# Editing a minibinder against E. coli flavodoxin 1

Target, flavodoxin 1 from Escherichia coli: AITGIFFGSDTGNTENIAKMIQKQLGKDVADVHDIAKSSKEDLEAYDILLLGIPTWYYGEAQCDWDDFFPTLEEIDFNGKLVALFGCGDQEDYAEYFCDALGTIRDIIEPRGATIVGHWPTAGYHFEASKGLADDDHFVGLAIDEDRQPELTAERVEKWVKQISEELHLDEILNA

Starting binder: RKFTPEEVKEMRKVVPKLLKAHFGDQVSDNMHPPEEQIRLLREILEKDPNLSEEERETIEDYIEVLEERMAQ

Modelled complex:
């Protein structure tokens, strides 16, 4: 497959979102990997990467991703297109909402990654986030399974359509 | 007793799965606040007759970790 989806998840929410993304793209278009079982070479094999990470506590990255960050720092992202997604809790962690998206962005963007999939902050109710791309957009898809679980399916569907256009997937698959 | 960062990381790989196994959809990847996790973990200790000694010790140790975090 031309797209690699890599997730970190302990209770399954982020894993399920990764599988929803795969289902919408097609299993022949995207492979799903657990970051806990992944190597540098696994990520390096894809020109298109979708990276999924929940935010823990007061802005901390999920533990398998945190363990992987030194390895992530060794990867050359030039020529790679990356889209980010992740879970957060906009009420209990309102000052840290989806911070881990920003953590990954801060590692990969200086290393050459082209990040697509910026997502509007409209409709969320948080106080601060390190995962912002600008005043009105997260750097990736923000999902809140605790406060807005009913919106997850629509948000994922819309975001996947958006990134398919940004990545030019129809052109790549039809070439 | 103070736990090393490595011991805490190992607990963090186990404890969310125990919480998910006992409480299902009430538990998410977002990590509940420490006081809520302590409440849920104590409920497991009280109500699960089949909890292994290793699982019980991990839960008890992690409650201590969470209590220390709350005191900061």

The structures and binding effects described here, however plausible, are computed rather than measured.

## 1. P33R

P33R scores level with the starting design, which remains the baseline. Neither proline nor arginine at this loop position gives a reliable binding pose, so there are no contacts to compare.

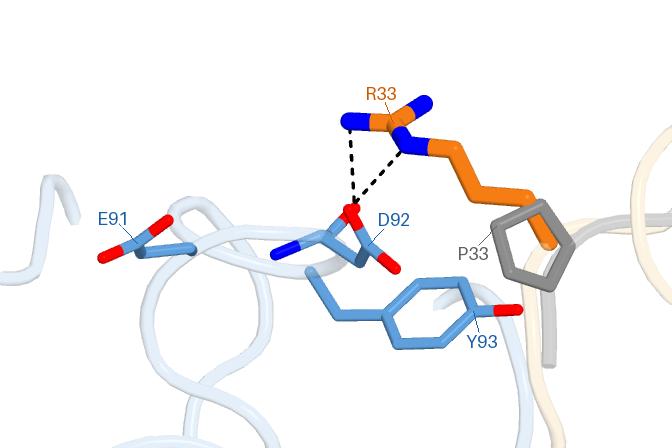
P33R with target E91, D92 and Y93, showing the old side chain in gray, the new one in orange and target residues in blue. The close-ups each come from a single predicted structure, whose polar contacts are dashed; only those that persist from model to model count as bonds in the text.

## 2. S28T

With S28T, predicted binding is stronger, and this variant becomes the baseline. The binder now takes a defined pose, with loop residue T28 lying against target N13, E145 and D146 and hydrogen-bonding to the last. Threonine keeps serine's hydroxyl and adds a methyl group, which may improve packing and restrain the loop.

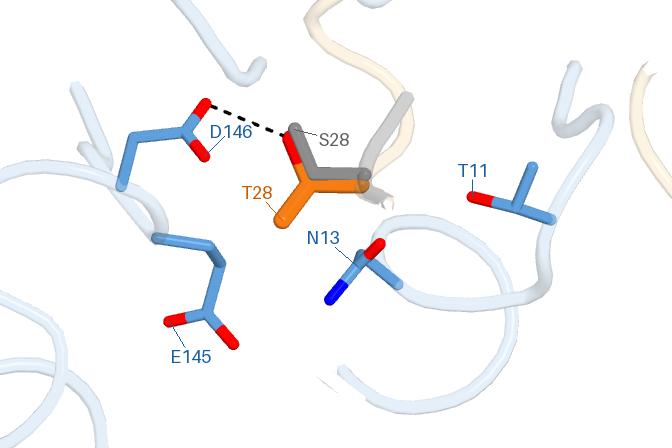
S28T with target T11, N13, E145 and D146.

## 3. M31Y and H32W

Together, M31Y and H32W score far below the baseline and are dropped. M31 rests on target W56 and Y57 and makes a backbone hydrogen bond to target Y93, while H32 only grazes the surface. With both replaced, the pose becomes uncertain. Two large rings may crowd the loop, though neither can be blamed alone.

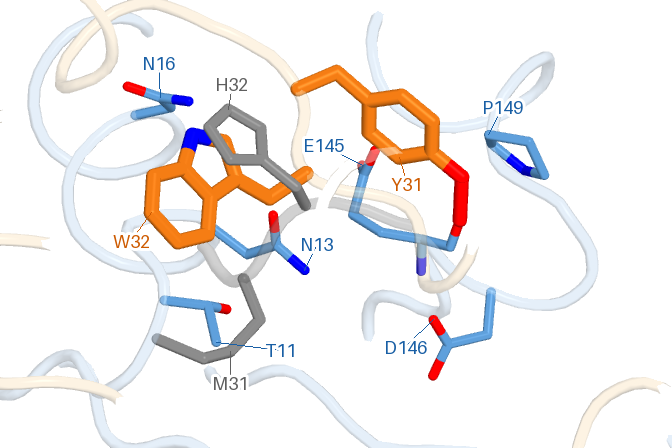
M31Y and H32W, with the old binder overlaid on the new pose, and target T11, N13, N16, E145, D146 and P149.

## 4. M31V and R69L

The pair M31V and R69L is computed to be favorable and is carried forward. V31 retains methionine's contacts with a smaller side chain, and neighboring H32 gains a backbone hydrogen bond to target Y93. In helix 3, L69 gives up arginine's salt bridge to target E60 but touches target Y58 as well as Y57. The gain could come from a better seated loop, hydrophobic cover for the tyrosines, or both.

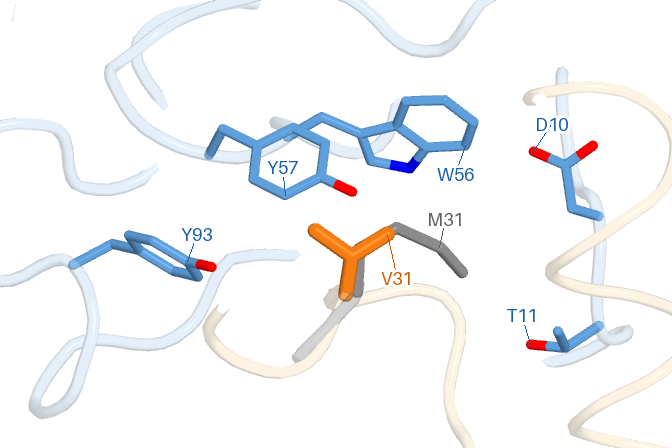
M31V with target D10, T11, W56, Y57 and Y93.

## 5. P5R

P5R leaves predicted binding about the same and is not kept. This helix 1 position goes from no lasting contact to a salt bridge with target D66. However, binder K13 loses its bridge to target D67 and binder V27 leaves target T11, so the changes may cancel.

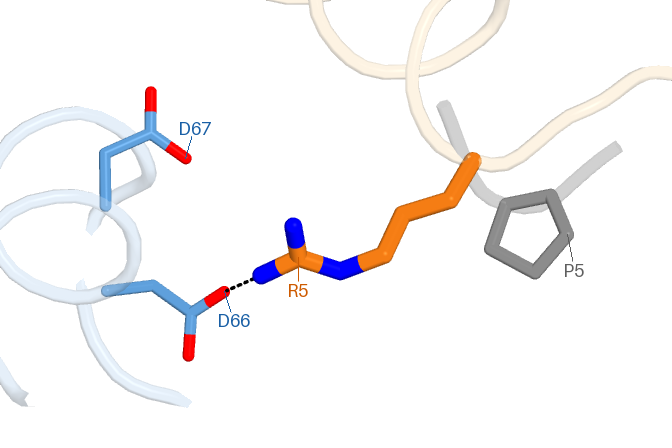
P5R with target D66 and D67.

## 6. N30T, V31P and T58A

The variant with N30T, V31P and T58A scores above the baseline and replaces it. T30 gives up asparagine's hydrogen bonds to target G88 and D146, and its packing shifts from target C87, G88 and D89 to G88, D89 and Y93. P31 keeps valine's contacts, and its ring may stiffen the loop in a useful shape. Binder position 58, in helix 3, makes no consistent contact before or after. No single edit can take the credit.

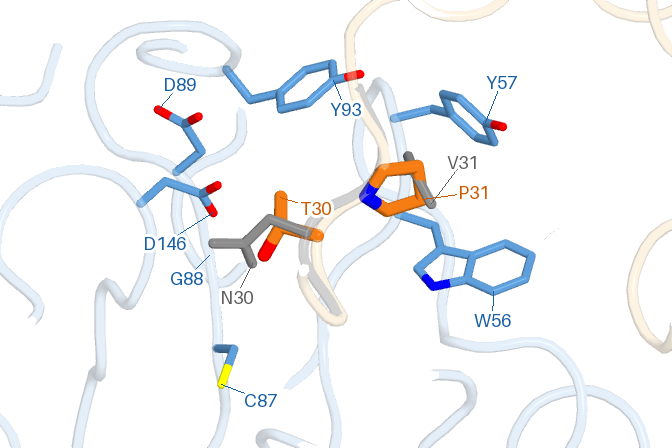
N30T and V31P with target W56, Y57, C87, G88, D89, Y93 and D146.

## 7. P33H

P33H is computed to be roughly neutral, so proline stays. Histidine exchanges packing against target D92 for a hydrogen bond to target Y58 and a backbone hydrogen bond to target Y93. The new bonds may merely offset the loss of proline's rigidity.

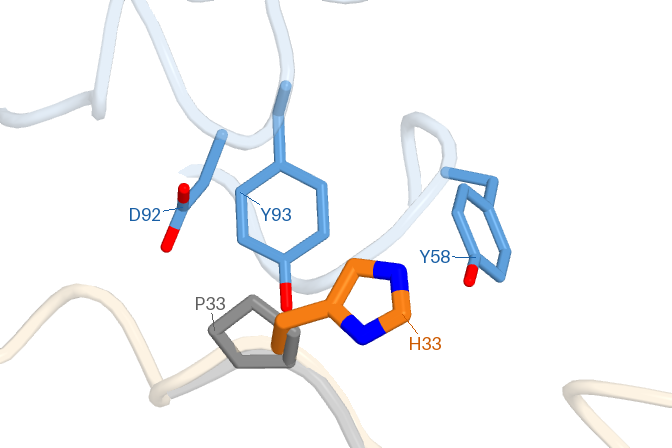
P33H with target Y58, D92 and Y93.

## 8. P16T, T30N and L69V

Predicted binding is much weaker with P16T, T30N and L69V, and the baseline stands. T16 in helix 1 settles against target T11, which proline only brushes, and N30 recovers its earlier hydrogen bonds. However, N30 loses contact with target Y93, and the shorter V69 no longer reaches target Y57. Packing on these tyrosines may matter more than the added polar contacts, although the edits are not tested separately.

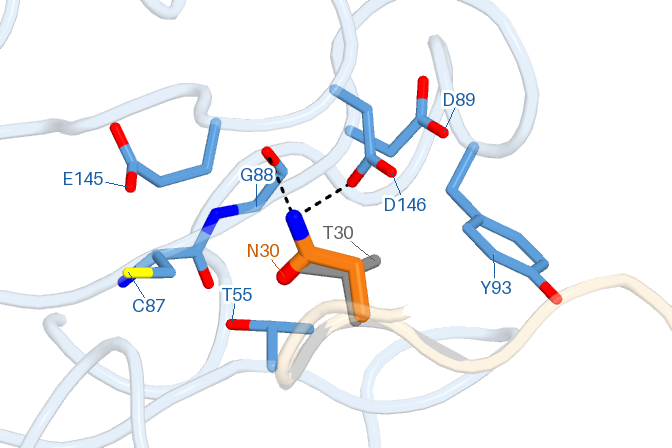
T30N with target C87, G88, D89, Y93 and D146 among the residues drawn.

## 9. H32K and E55Q

H32K with E55Q scores about even with the baseline, which is retained. K32 preserves the backbone hydrogen bond to target Y93 and adds a salt bridge to target D146, while binder position 55 stays off the interface. Surface salt bridges often yield little because water competes for both charges, which may apply here.

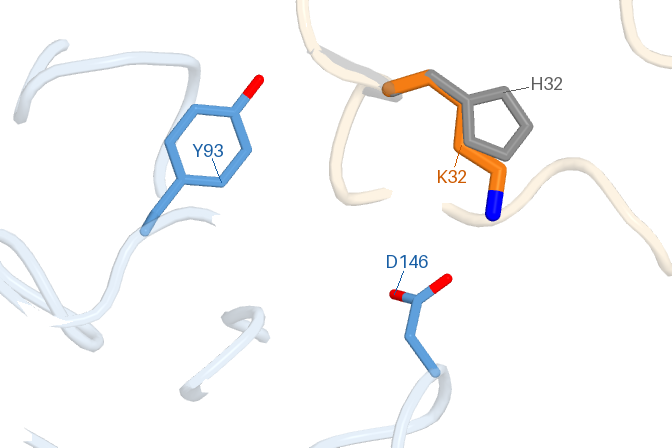
H32K with target Y93 and D146.

## 10. P31F, H32Q and L69K

Combining P31F, H32Q and L69K is computed to be strongly unfavorable, and none is kept. All three positions hold their contacts, and K69 adds a salt bridge to target E60. The losses lie elsewhere in the loop: V27 and T28 lose contacts with target T11, and T28 also leaves target E145. Despite some new contacts from K20 and T30, this suggests that an aromatic ring at 31 unsettles the loop, consistent with variant 3.

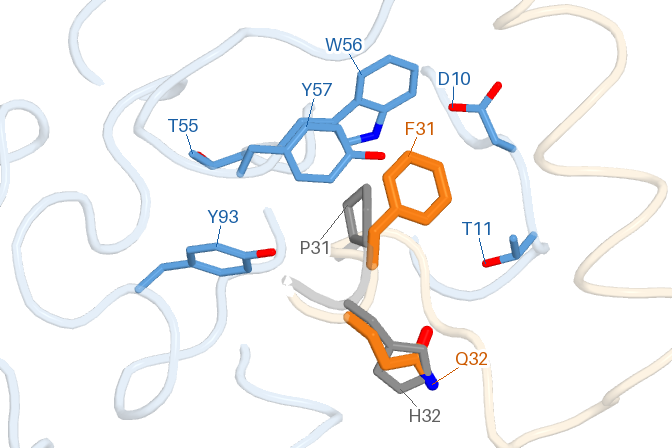
P31F and H32Q with target D10, T11, T55, W56, Y57 and Y93.

## 11. D29F, L66D and L69M

D29F, L66D and L69M together score far below the baseline and are discarded. D29 hydrogen-bonds to the hydroxyls of target S9, T11 and T14 and to the target backbone from D10 through T14, an arrangement well suited to a small anion. Phenylalanine cannot make those side-chain bonds. It lies against target E145 and D146 instead, and the pose shifts.

In helix 3, D66 largely loses leucine's contact with target Y57, while M69 still packs there. Losing the aspartate network is the likeliest cause, but it is not isolated.

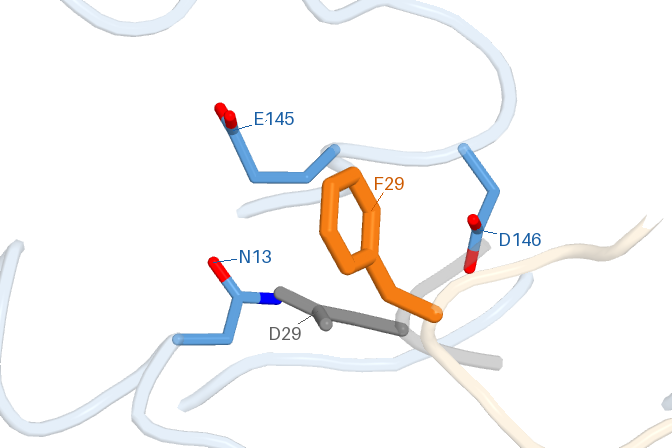
D29F, with the old binder overlaid on the new pose, and target N13, E145 and D146.

## 12. P16Y and K20Y

P16Y and K20Y make predicted binding much weaker and are not adopted. Y16 gains packing against target D10 and a hydrogen bond to target Y57, but Y20 loses lysine's contact with target T11. Binder R12 also loses its salt bridge to target E60, and D29 its bond to the backbone of target G12. The rings on helix 1 may disturb more useful interactions than they add.

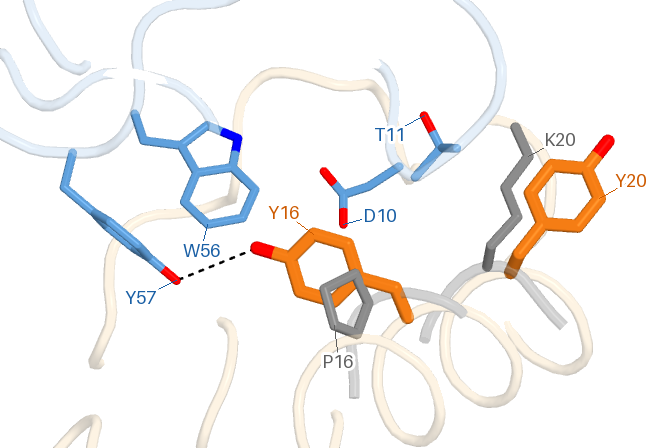
P16Y and K20Y with target D10, T11, W56 and Y57.

## 13. P16A, N50S and Y62F

The set P16A, N50S and Y62F is computed to be very unfavorable, so the baseline holds. A16 sits more closely against target D10, and loop position 50 stays clear of the target. F62 lacks the hydroxyl that bonds to target Y57 and now only skims that residue, while binder E6 comes near the like-charged target D67. Either the lost bond or the repulsion could contribute.

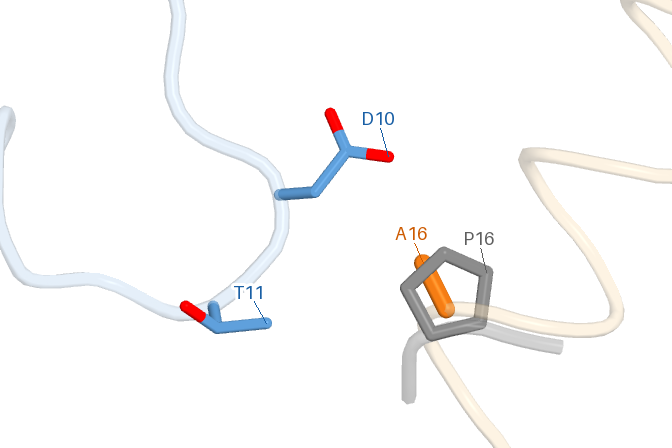
P16A with target D10 and T11.

## 14. T30Y

On its own, T30Y scores far below the baseline and is rejected. Threonine fits against target G88, D89 and Y93, whereas tyrosine leaves the binder without a dependable pose. Both asparagine and threonine allow docking, so the site probably lacks room for a large ring.

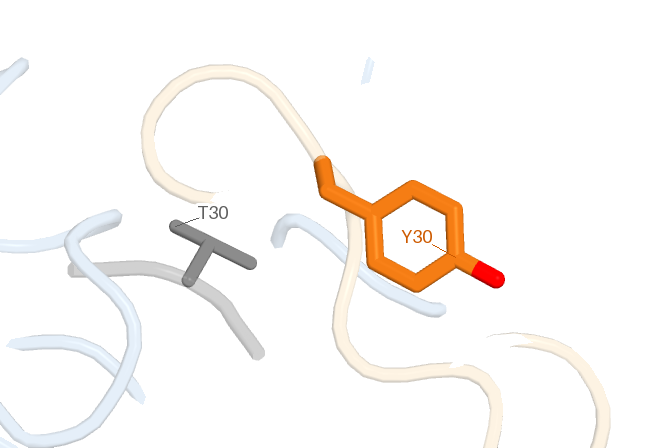
T30Y, with the old binder overlaid on the new pose and no target residue near enough to draw.

## 15. H32K, E53P and L69M

With H32K, E53P and L69M, predicted binding is slightly stronger, giving a new baseline. K32 again bridges to target D146, M69 takes over leucine's packing on target Y57, and binder position 53 remains off the interface. Binder K17 gains a salt bridge to target D10, while L66 leaves target Y57. H32K brings no clear gain in variant 9, so the other edits may contribute, but the contacts do not settle it.

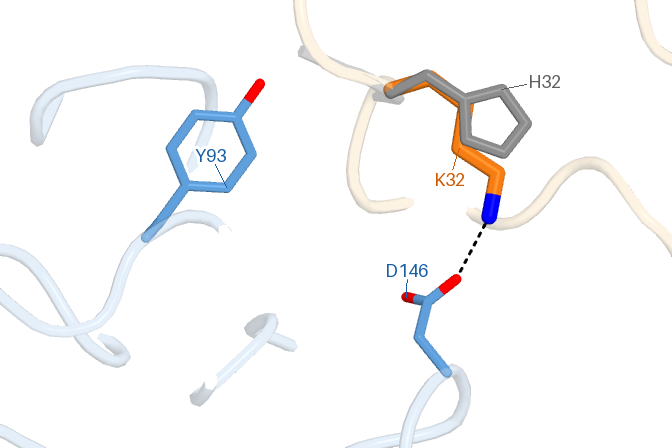
H32K with target Y93 and D146.

## 16. Q37T and E46A

Q37T and E46A, both in helix 2, leave predicted binding essentially unchanged and are not carried forward. T37 loses glutamine's hydrogen bond to target Y57, and position 46 has no stable contact either way. The salt bridges from binder K17 and K32 disappear as K9 gains one to target D66, suggesting that these polar contacts are replaceable.

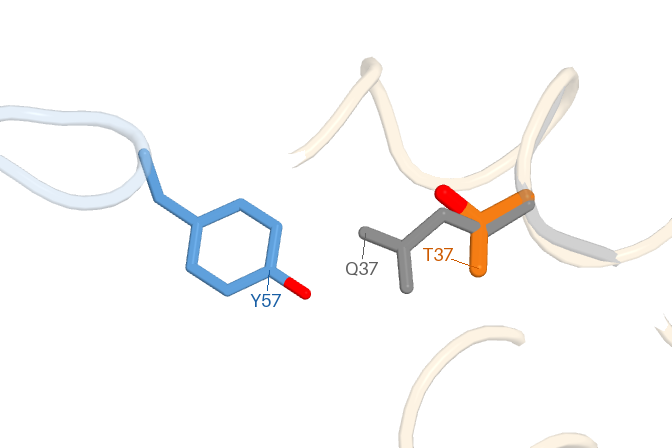
Q37T with target Y57.

## What the predictions favor

The best design is variant 15, which scores far above the start and has a confidently predicted interface. It carries S28T, N30T, M31P, H32K, E53P, T58A and R69M.

Final binder: RKFTPEEVKEMRKVVPKLLKAHFGDQVTDTPKPPEEQIRLLREILEKDPNLSPEEREAIEDYIEVLEEMMAQ

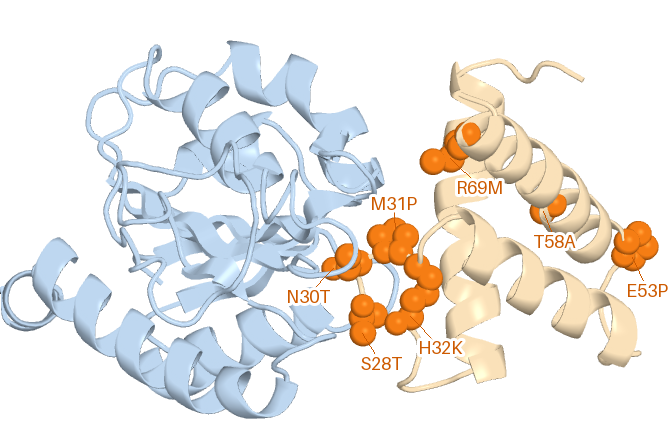
The final complex, with the target in pale blue, the binder in pale orange and side chains that differ from the start as orange spheres.

The predictions favor a compact binder loop from V27 to P33, centered on an aspartate at 29 that bonds into target residues S9 to T14. Threonine at 28 is the only improvement traced to a single edit. Position 30 suits a small side chain such as threonine, and 31 a compact nonpolar one, proline or valine, against target W56 and Y57.

Around that loop, the favored design contacts target Y57 through the hydroxyl of Y62 and a nonpolar residue at 69, where leucine and methionine both reach. Helix 1 offers positive charges to the acidic surface: R12 pairs with target E60 while lying against target W56 and Y57, K9 and K13 pair with target D67, and K17 with target D10. Additional salt bridges bring little predicted benefit.

The models argue against a large ring at 30. On the less direct evidence of combined edits, they also disfavor replacing D29, placing aromatics at 31 or at 16 and 20, removing the Y62 hydroxyl, and shortening residue 69 to valine.